Reshaping a nanobody against MftB

Our target was MftB, the mycofactocin biosynthesis chaperone from Pedobacter, or possibly one domain of it. Its binding site combined a helical face, neighbouring strands and a short loop.

Here is the target: MSLYPIAVVYEDVTYHFQVSEYPHYDELRCKFNVYYCGELVATFTPGKDHILHLCKKYGNVKDQLLDLVAEQIEKLYRYGFFLQ

And here is the starting nanobody: EVQLVESGGGLVQPGGSLRLSCAASGVTSRSYVLGWFRQAPGKGREFVATHVRRFSSPRTNYADSVKGRFTISRDNAGNSVYLQMNSLRAEDTAVYYCLFRDLTRDIDDDGYDYWGQGTQVTVSS

Backbone model:
Amino acid sequence: MSLYPIAVVYEDVTYHFQVSEYPHYDELRCKFNVYYCGELVATFTPGKDHILHLCKKYGNVKDQLLDLVAEQIEKLYRYGFFLQ
Amino acid sequence: EVQLVESGGGLVQPGGSLRLSCAASGVTSRSYVLGWFRQAPGKGREFVATHVRRFSSPRTNYADSVKGRFTISRDNAGNSVYLQMNSLRAEDTAVYYCLFRDLTRDIDDDGYDYWGQGTQVTVSS
């Protein structure tokens, strides 16, 4: 399982996240794990409209930061970066 | 509390056009999906088109079956979304449901999904 770095800018500060993908997605599992400073902070799964839905939030990371991370994952996913 | 008011359904001939409207009120989230799913008799609900508002930029998404024929747009002033349906076919016959989804809530949260009552679109000669 590879960790993919994602950086987002919010209020002129750059935040660094890492994202891992569960490669055999099904409706019982969340496809993306999001890490900040080595800790799991959120999980997301894509809907049929290709938009990530928040499965679970584990920390106090701002919703605005998680939204930016979700957007970056959606861009990468849209271009086939994560899945075969 | 989110409320959705749908309008614009009706009977139309093949090749015709319809414009659906959905007005969402009570939206407090800055990140959401607003759009349409449809359900033909005896089938499950099928994704049609969505407008996504995220913190940085909005996007639109379409089902492959409607690309090039349907266009989703939104009101600059509010949380209204429109579906322009052109070149309608018999297989587009369905109840069209407006969907609002709060992207800041967990998928199991009671405030995650809101659905409209649906508007009937019938494509028949």

Numbering ran sequentially along each chain, without an antibody scheme. The target's helical face presented Asp63, Asp67, Glu71 and Glu74, while its strands contributed Tyr10 and the stretch from Ile51 to Lys57. Every structure and binding effect you will meet was computed, and none was measured. Each step made substitutions in the binder and was compared with the best design so far, the reference.

Step 1. We began in CDR1 with p.Ser31Asn, at a serine hydrogen-bonded to the target's Asp67. Predicted affinity fell, and the substitution was dropped. The variant could not be placed reliably. Asparagine can also donate hydrogen bonds, so its extra length may have been the difficulty.

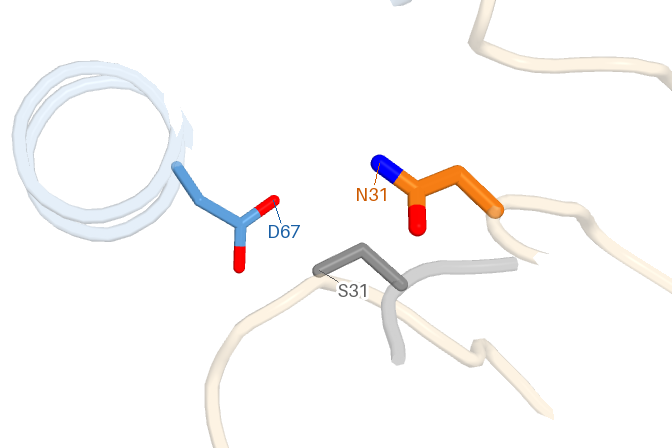
Binder p.Ser31Asn beside target Asp67, with the old side chain gray, the new one orange and target residues blue, as in all close-ups. Dashes in these pictures mark polar contacts in a single prediction; the text goes by what most predictions agree on, which may be fewer bonds.

Step 2. In CDR3, p.Tyr112Val replaced a tyrosine that lay against the target's His53 and hydrogen-bonded to it. The variant scored level with the reference, which we kept. Valine made no lasting target contact, suggesting that the tyrosine's interactions contributed little.

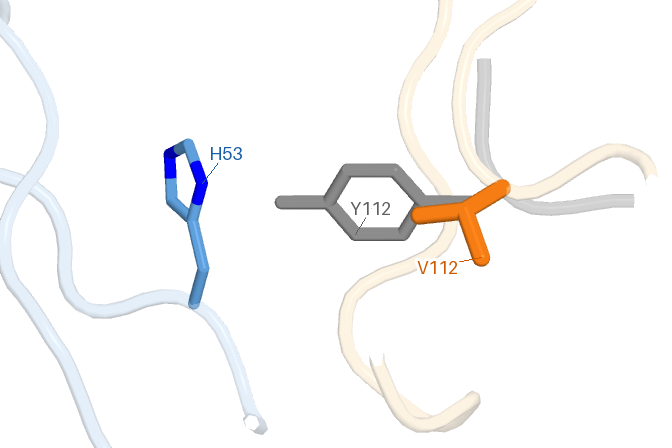
Binder p.Tyr112Val beside target His53.

Step 3. Next came p.Ser56Leu with p.Arg105Phe. The CDR2 serine hydrogen-bonded to the target's Glu71, and the CDR3 arginine grazed its Leu54. The modelled interface deteriorated sharply, and neither was kept. No dependable pose emerged. Leucine cannot replace a hydroxyl's hydrogen bond, but either substitution could have been responsible.

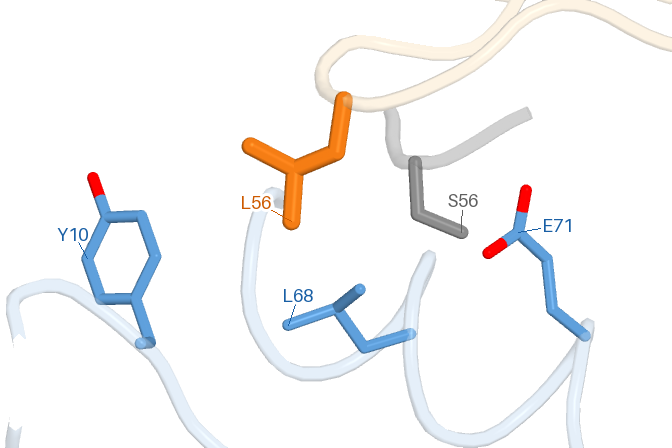
Binder p.Ser56Leu with target Tyr10, Leu68 and Glu71.

Step 4. With p.Ser57Lys we changed a CDR2 residue that only brushed the target's Glu71. Predicted affinity held steady, and the reference stayed. Lysine remained just as peripheral, so the nearby opposite charge apparently offered no useful salt bridge.

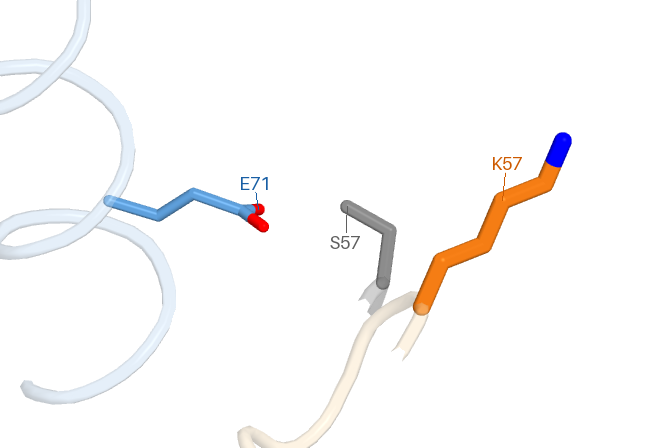
Binder p.Ser57Lys beside target Glu71.

Step 5. Then p.Arg105Trp altered, on its own, the arginine skimming the target's Leu54. This scored far below the reference and was discarded. Its placement was uncertain, and so slight an original contact hardly explains the loss. As with phenylalanine earlier, an aromatic ring had replaced a flexible, charged side chain, perhaps disturbing CDR3 itself.

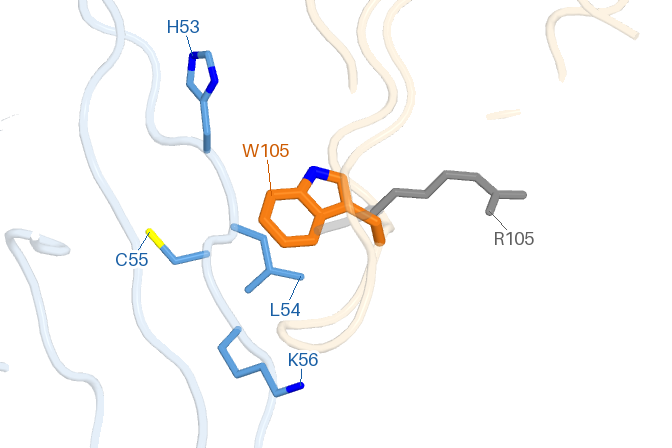
Binder p.Arg105Trp, overlaid on the reference pose, with target His53, Leu54, Cys55 and Lys56.

Step 6. We returned to the serine at the fringe of the target's Glu71 with p.Ser57Ala. The modelled interface was essentially unchanged, and serine stayed. Alanine, too, scarcely reached the glutamate. With both long and short replacements tolerated, this side chain seemed to matter little.

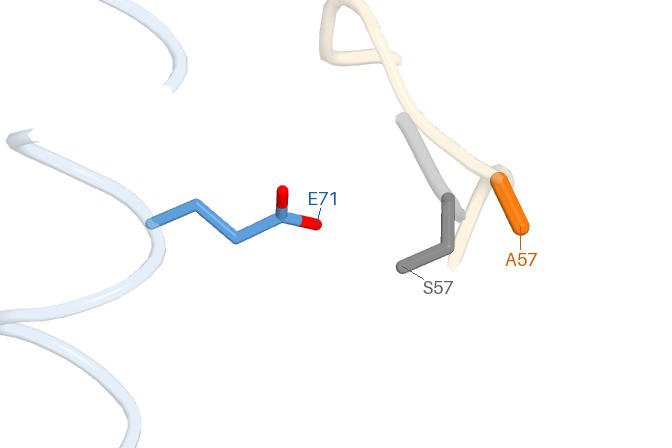
Binder p.Ser57Ala beside target Glu71.

Step 7. Here p.Ser56Asp accompanied p.Ile107Thr. The serine bonded to the target's Glu71, while the CDR3 isoleucine rested on its His53 and shared a backbone hydrogen bond with its Leu54. Predicted affinity fell, so we kept neither. No convincing pose was found. Aspartate may have repelled the glutamate, or threonine offered too little hydrophobic surface.

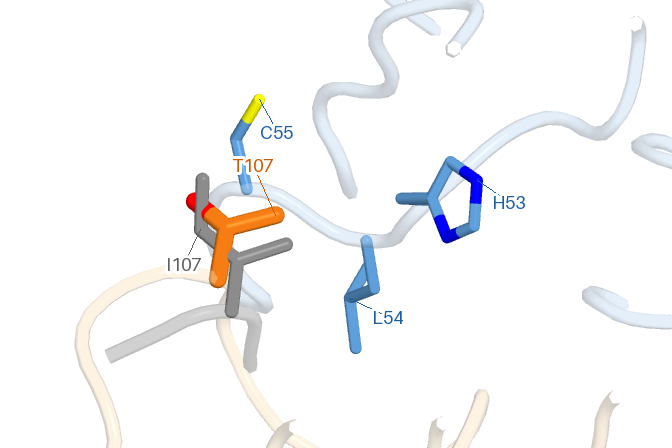
Binder p.Ile107Thr with target His53, Leu54 and Cys55.

Step 8. Two arginines changed in p.Arg54Phe and p.Arg101Ser. The first, in CDR2, formed salt bridges with the target's Asp67 and Glu74, lay against Asp67 and Glu71, and hydrogen-bonded to the Leu52 backbone. The second, in CDR3, leaned on the target's His53. Predicted affinity fell steeply, and both arginines stayed. The variant lacked a reliable pose. Removing a positive charge from among those acids was a likely cause, though it was not tested alone.

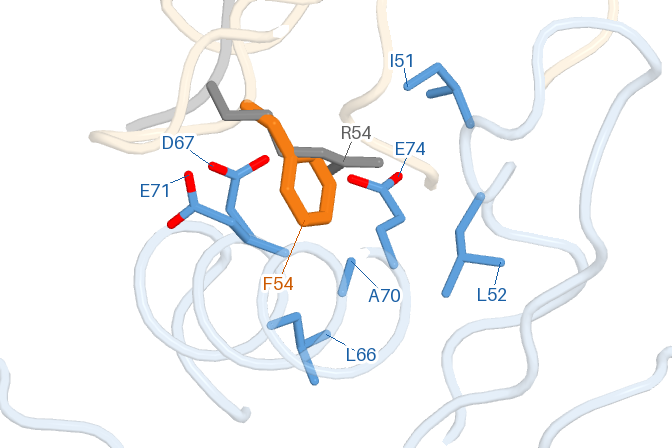
Binder p.Arg54Phe, overlaid on the reference pose, with target Ile51, Leu52, Leu66, Asp67, Ala70, Glu71 and Glu74.

Step 9. In CDR2, p.Phe55Met replaced a ring nestled against the target's Tyr10, Gln64, Asp67 and Leu68, at a residue whose backbone hydrogen-bonded to Asp67. The modelled interface improved, and this became the reference. Methionine kept the same partners and the backbone bond. Its flexibility may have eased the fit, but the contacts alone did not explain the gain.

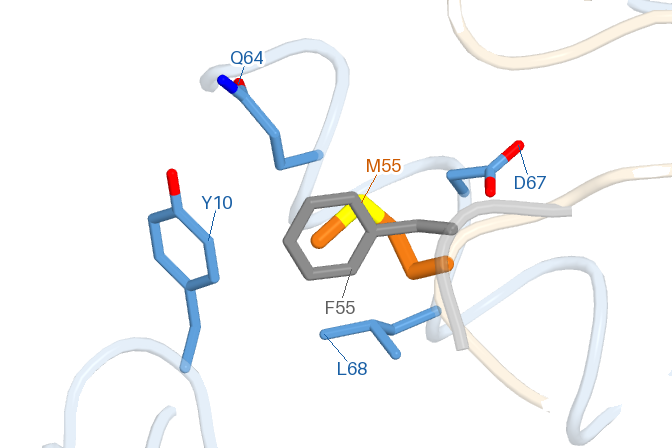
Binder p.Phe55Met with target Tyr10, Gln64, Asp67 and Leu68.

Step 10. We combined p.Thr50Tyr and p.Ser56Lys in CDR2. The threonine grazed the target's Asp49, and the serine now held its Glu71 through both backbone and side chain. The pair scored below the reference and was set aside. Tyrosine lay against Asp49 and hydrogen-bonded to it, but lysine left Glu71 for the target's Leu68. Binder Ser57 took over the Glu71 bonds, binder Arg59 met target Arg78, and binder Arg54 lost its packing against Asp67. This suggested an unhelpful shift of the loop, attributable to either substitution.

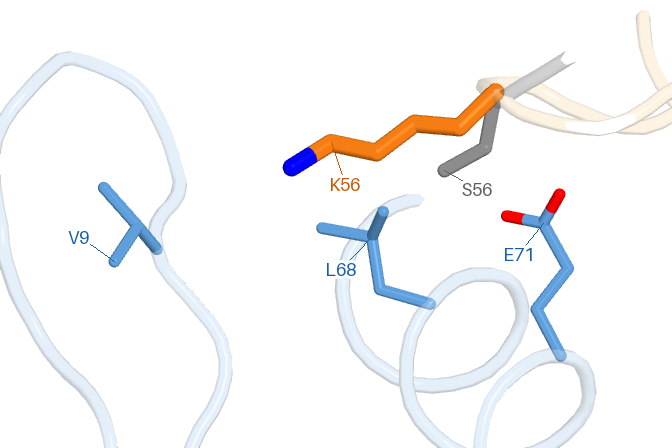
Binder p.Ser56Lys with target Val9, Leu68 and Glu71.

Step 11. In CDR3, p.Thr104Val changed a threonine resting against the target's Asp63. Predicted affinity fell a long way, and threonine stayed. The variant found no trustworthy placement. Valine has nearly the same shape, with a methyl for the hydroxyl, so polarity probably mattered, either beside that acid or within the loop.

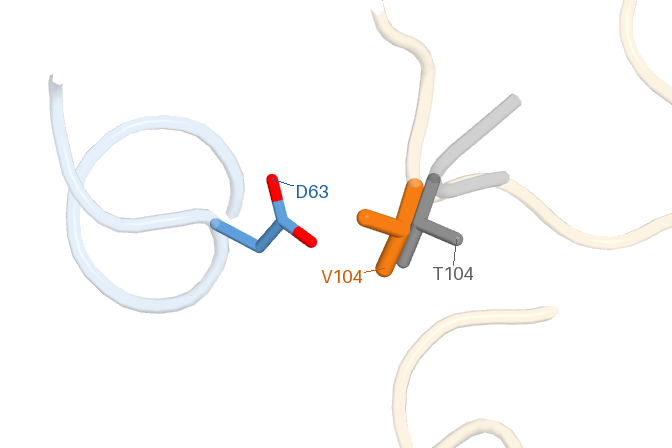
Binder p.Thr104Val, overlaid on the reference pose, beside target Asp63.

Step 12. Together, p.Ser31Lys and p.Ser56Arg replaced the serines hydrogen-bonded to the target's Asp67 and Glu71, respectively. The modelled interface deteriorated badly, and neither went forward. No pose was well supported. The charges were complementary on paper, but one or both long side chains may have lacked room.

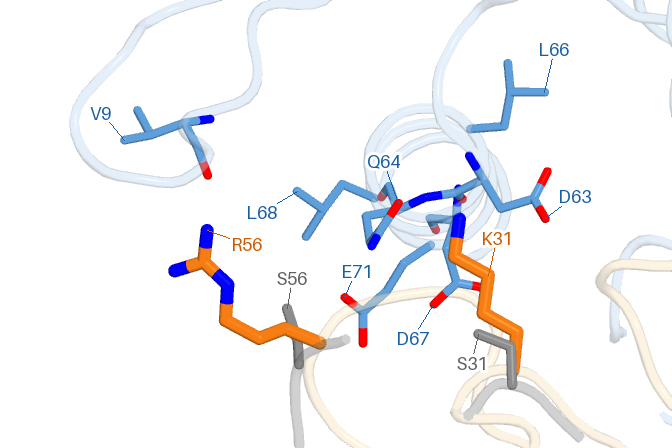
Binder p.Ser56Arg and p.Ser31Lys, overlaid on the reference pose, with target Val9, Asp63, Gln64, Leu66, Asp67, Leu68 and Glu71.

Step 13. Then p.Asp106Glu lengthened a CDR3 acid that lay against the target's Cys55. Predicted affinity rose, giving us a new reference. Glutamate spread across the target's Leu54, Cys55 and Lys56 and hydrogen-bonded to its Lys57 backbone, while binder Arg54 gained packing against target Glu74. The extra methylene evidently let the same charge reach farther along the strand.

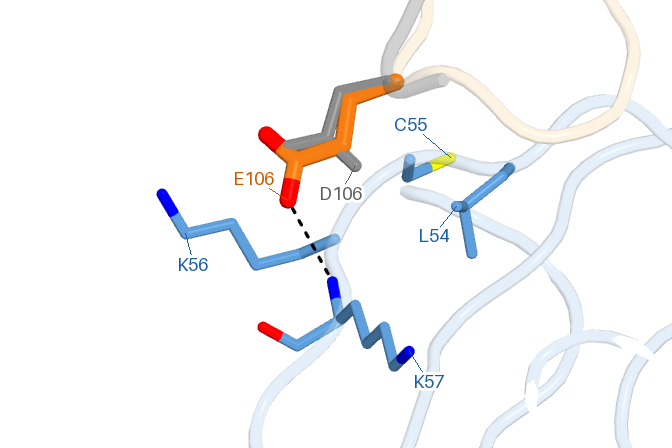
Binder p.Asp106Glu with target Leu54, Cys55, Lys56 and Lys57.

Step 14. We paired p.Ser31Arg with p.Ile107Met. The serine bonded to the target's Asp67, and the isoleucine sat against its His53 and Leu54, bonding backbone to backbone with the latter. This scored well below the reference and was dropped. The binding arrangement was unresolved. Arginine may have crowded the serine's site, or methionine missed the fit of a branched side chain.

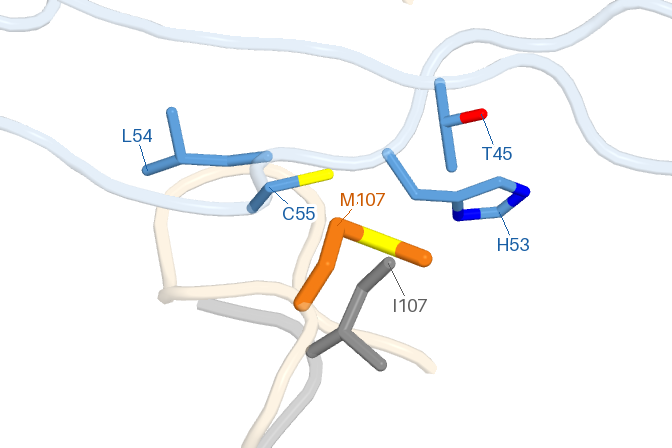
Binder p.Ile107Met, overlaid on the reference pose, with target Thr45, His53, Leu54 and Cys55.

Step 15. Next were p.Arg59Asp and p.Glu106Asp. The CDR2 arginine formed a salt bridge with the target's Glu74 but sat near its like-charged Arg78, and the glutamate spanned the target's Leu54 to Lys57. The modelled interface deteriorated, leaving the reference in place. Binder Asp59 bridged to Arg78 instead, while Asp106 retreated to the target's Cys55. Binder Thr50 and Leu103 gained contacts with target Asp49 and His53, respectively, and binder Arg54 lost its packing against Glu74. Undoing step 13 could account for the decline, so the charge reversal's own effect remained unclear.

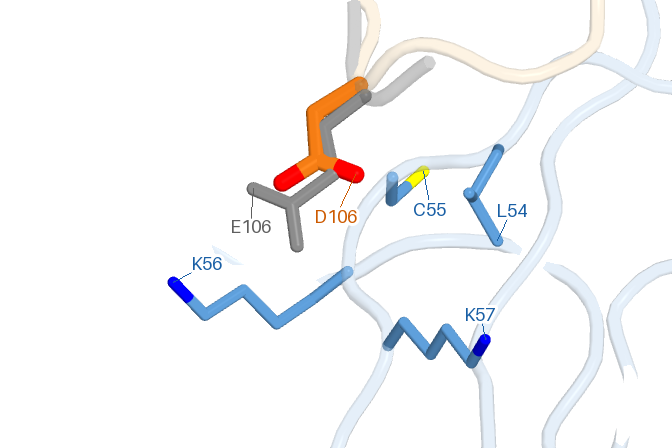
Binder p.Glu106Asp with target Leu54, Cys55, Lys56 and Lys57.

Step 16. With p.Ile107Gly alone, we removed the side chain lying against the target's His53 and Leu54. Predicted affinity fell heavily, and isoleucine stayed. No credible pose remained. Glycine can still make backbone hydrogen bonds, but the isoleucine probably supplied both packing and the rigidity that aligned this backbone with Leu54.

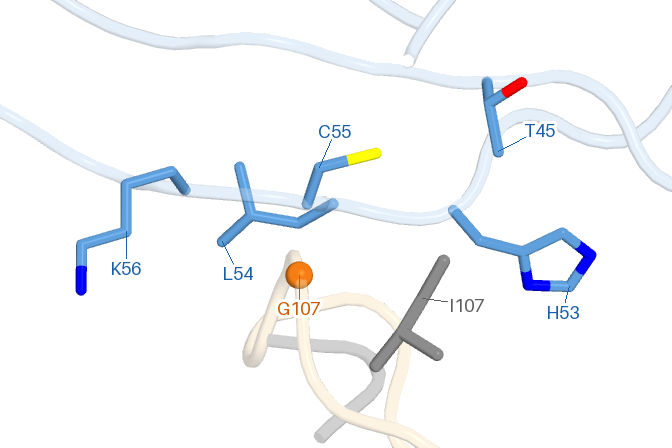
Binder p.Ile107Gly, overlaid on the reference pose, with target Thr45, His53, Leu54, Cys55 and Lys56.

Step 17. Now p.Met55Tyr came with p.Asp113Glu. The methionine contacted the target's Tyr10, Gln64, Asp67 and Leu68, whereas the CDR3 aspartate had no persistent partner on the target. The pair scored above the reference and replaced it. Tyrosine preserved those contacts and the backbone bond to Asp67, and Glu113 likewise found no steady partner. Binder Leu103 gained packing on target His53, while binder Arg54 lost it on target Glu74. A subtle repositioning may have helped, but neither substitution could be credited alone.

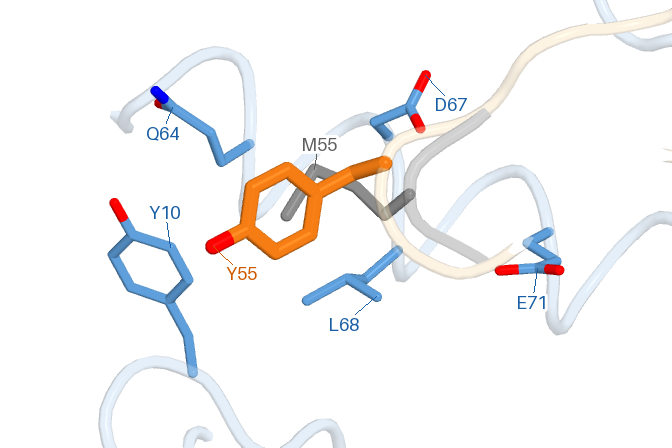
Binder p.Met55Tyr with target Tyr10, Gln64, Asp67, Leu68 and Glu71.

Step 18. Then p.Thr50Ser and p.Tyr55Phe changed the threonine skirting the target's Asp49 and the tyrosine against its Tyr10, Gln64, Asp67 and Leu68. Predicted affinity stayed about level, and we retained the reference. Both replacements reproduced the earlier contacts. The tyrosine hydroxyl therefore seemed dispensable, unless the two effects cancelled.

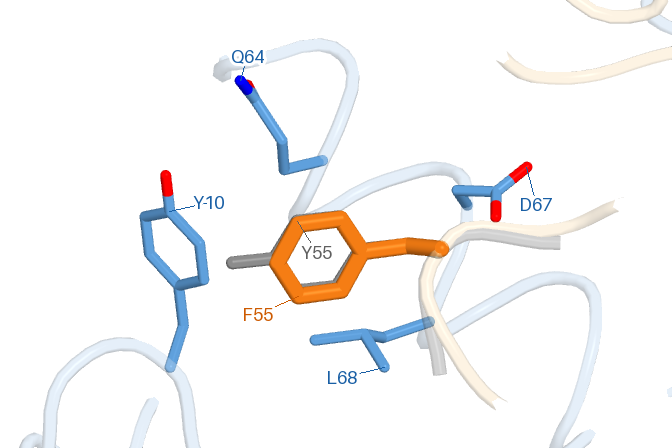
Binder p.Tyr55Phe with target Tyr10, Gln64, Asp67 and Leu68.

The best design was thus the one from step 17, carrying p.Phe55Tyr, p.Asp106Glu and p.Asp113Glu relative to the start. Its predicted affinity stood far above the starting nanobody's, although its modelled interface was only moderately certain.

Here is its sequence: EVQLVESGGGLVQPGGSLRLSCAASGVTSRSYVLGWFRQAPGKGREFVATHVRRYSSPRTNYADSVKGRFTISRDNAGNSVYLQMNSLRAEDTAVYYCLFRDLTREIDDDGYEYWGQGTQVTVSS

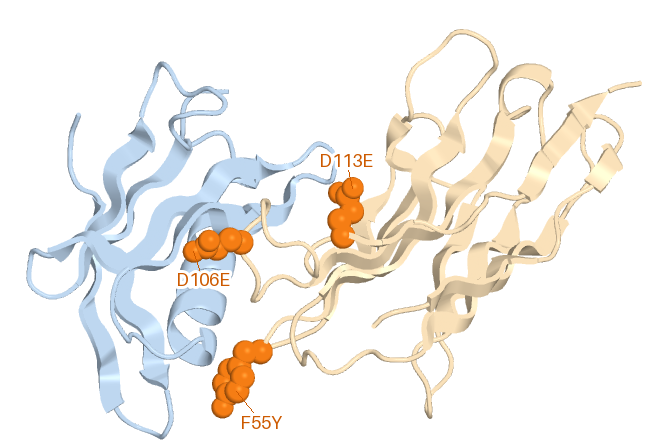
The whole final complex, with the target pale blue, the binder pale orange and side chains differing from the start as orange spheres.

So what did this target want from a binder? Along the acidic helix, the predictions favored small hydroxyl side chains at binder positions 31 and 56, bonding to target Asp67 and Glu71, and threonine at 104. They were consistent with keeping binder Arg54 and Arg59 for their salt bridges, though neither was changed alone. Position 55 suited a large, mostly hydrophobic residue against target Tyr10 and Leu68, with no clear winner among methionine, phenylalanine and tyrosine.

Along the strand, the predictions favored isoleucine at binder position 107, against target His53 to Cys55, and glutamate at 106, which in the final model also formed a salt bridge with target Lys56. Binder positions 57 and 112 tolerated the replacements tried. The predictions argued against an aromatic ring at 105, valine at 104, glycine at 107 and larger residues at 31 or 56, even positively charged ones, although the evidence at 56 came entirely from paired substitutions.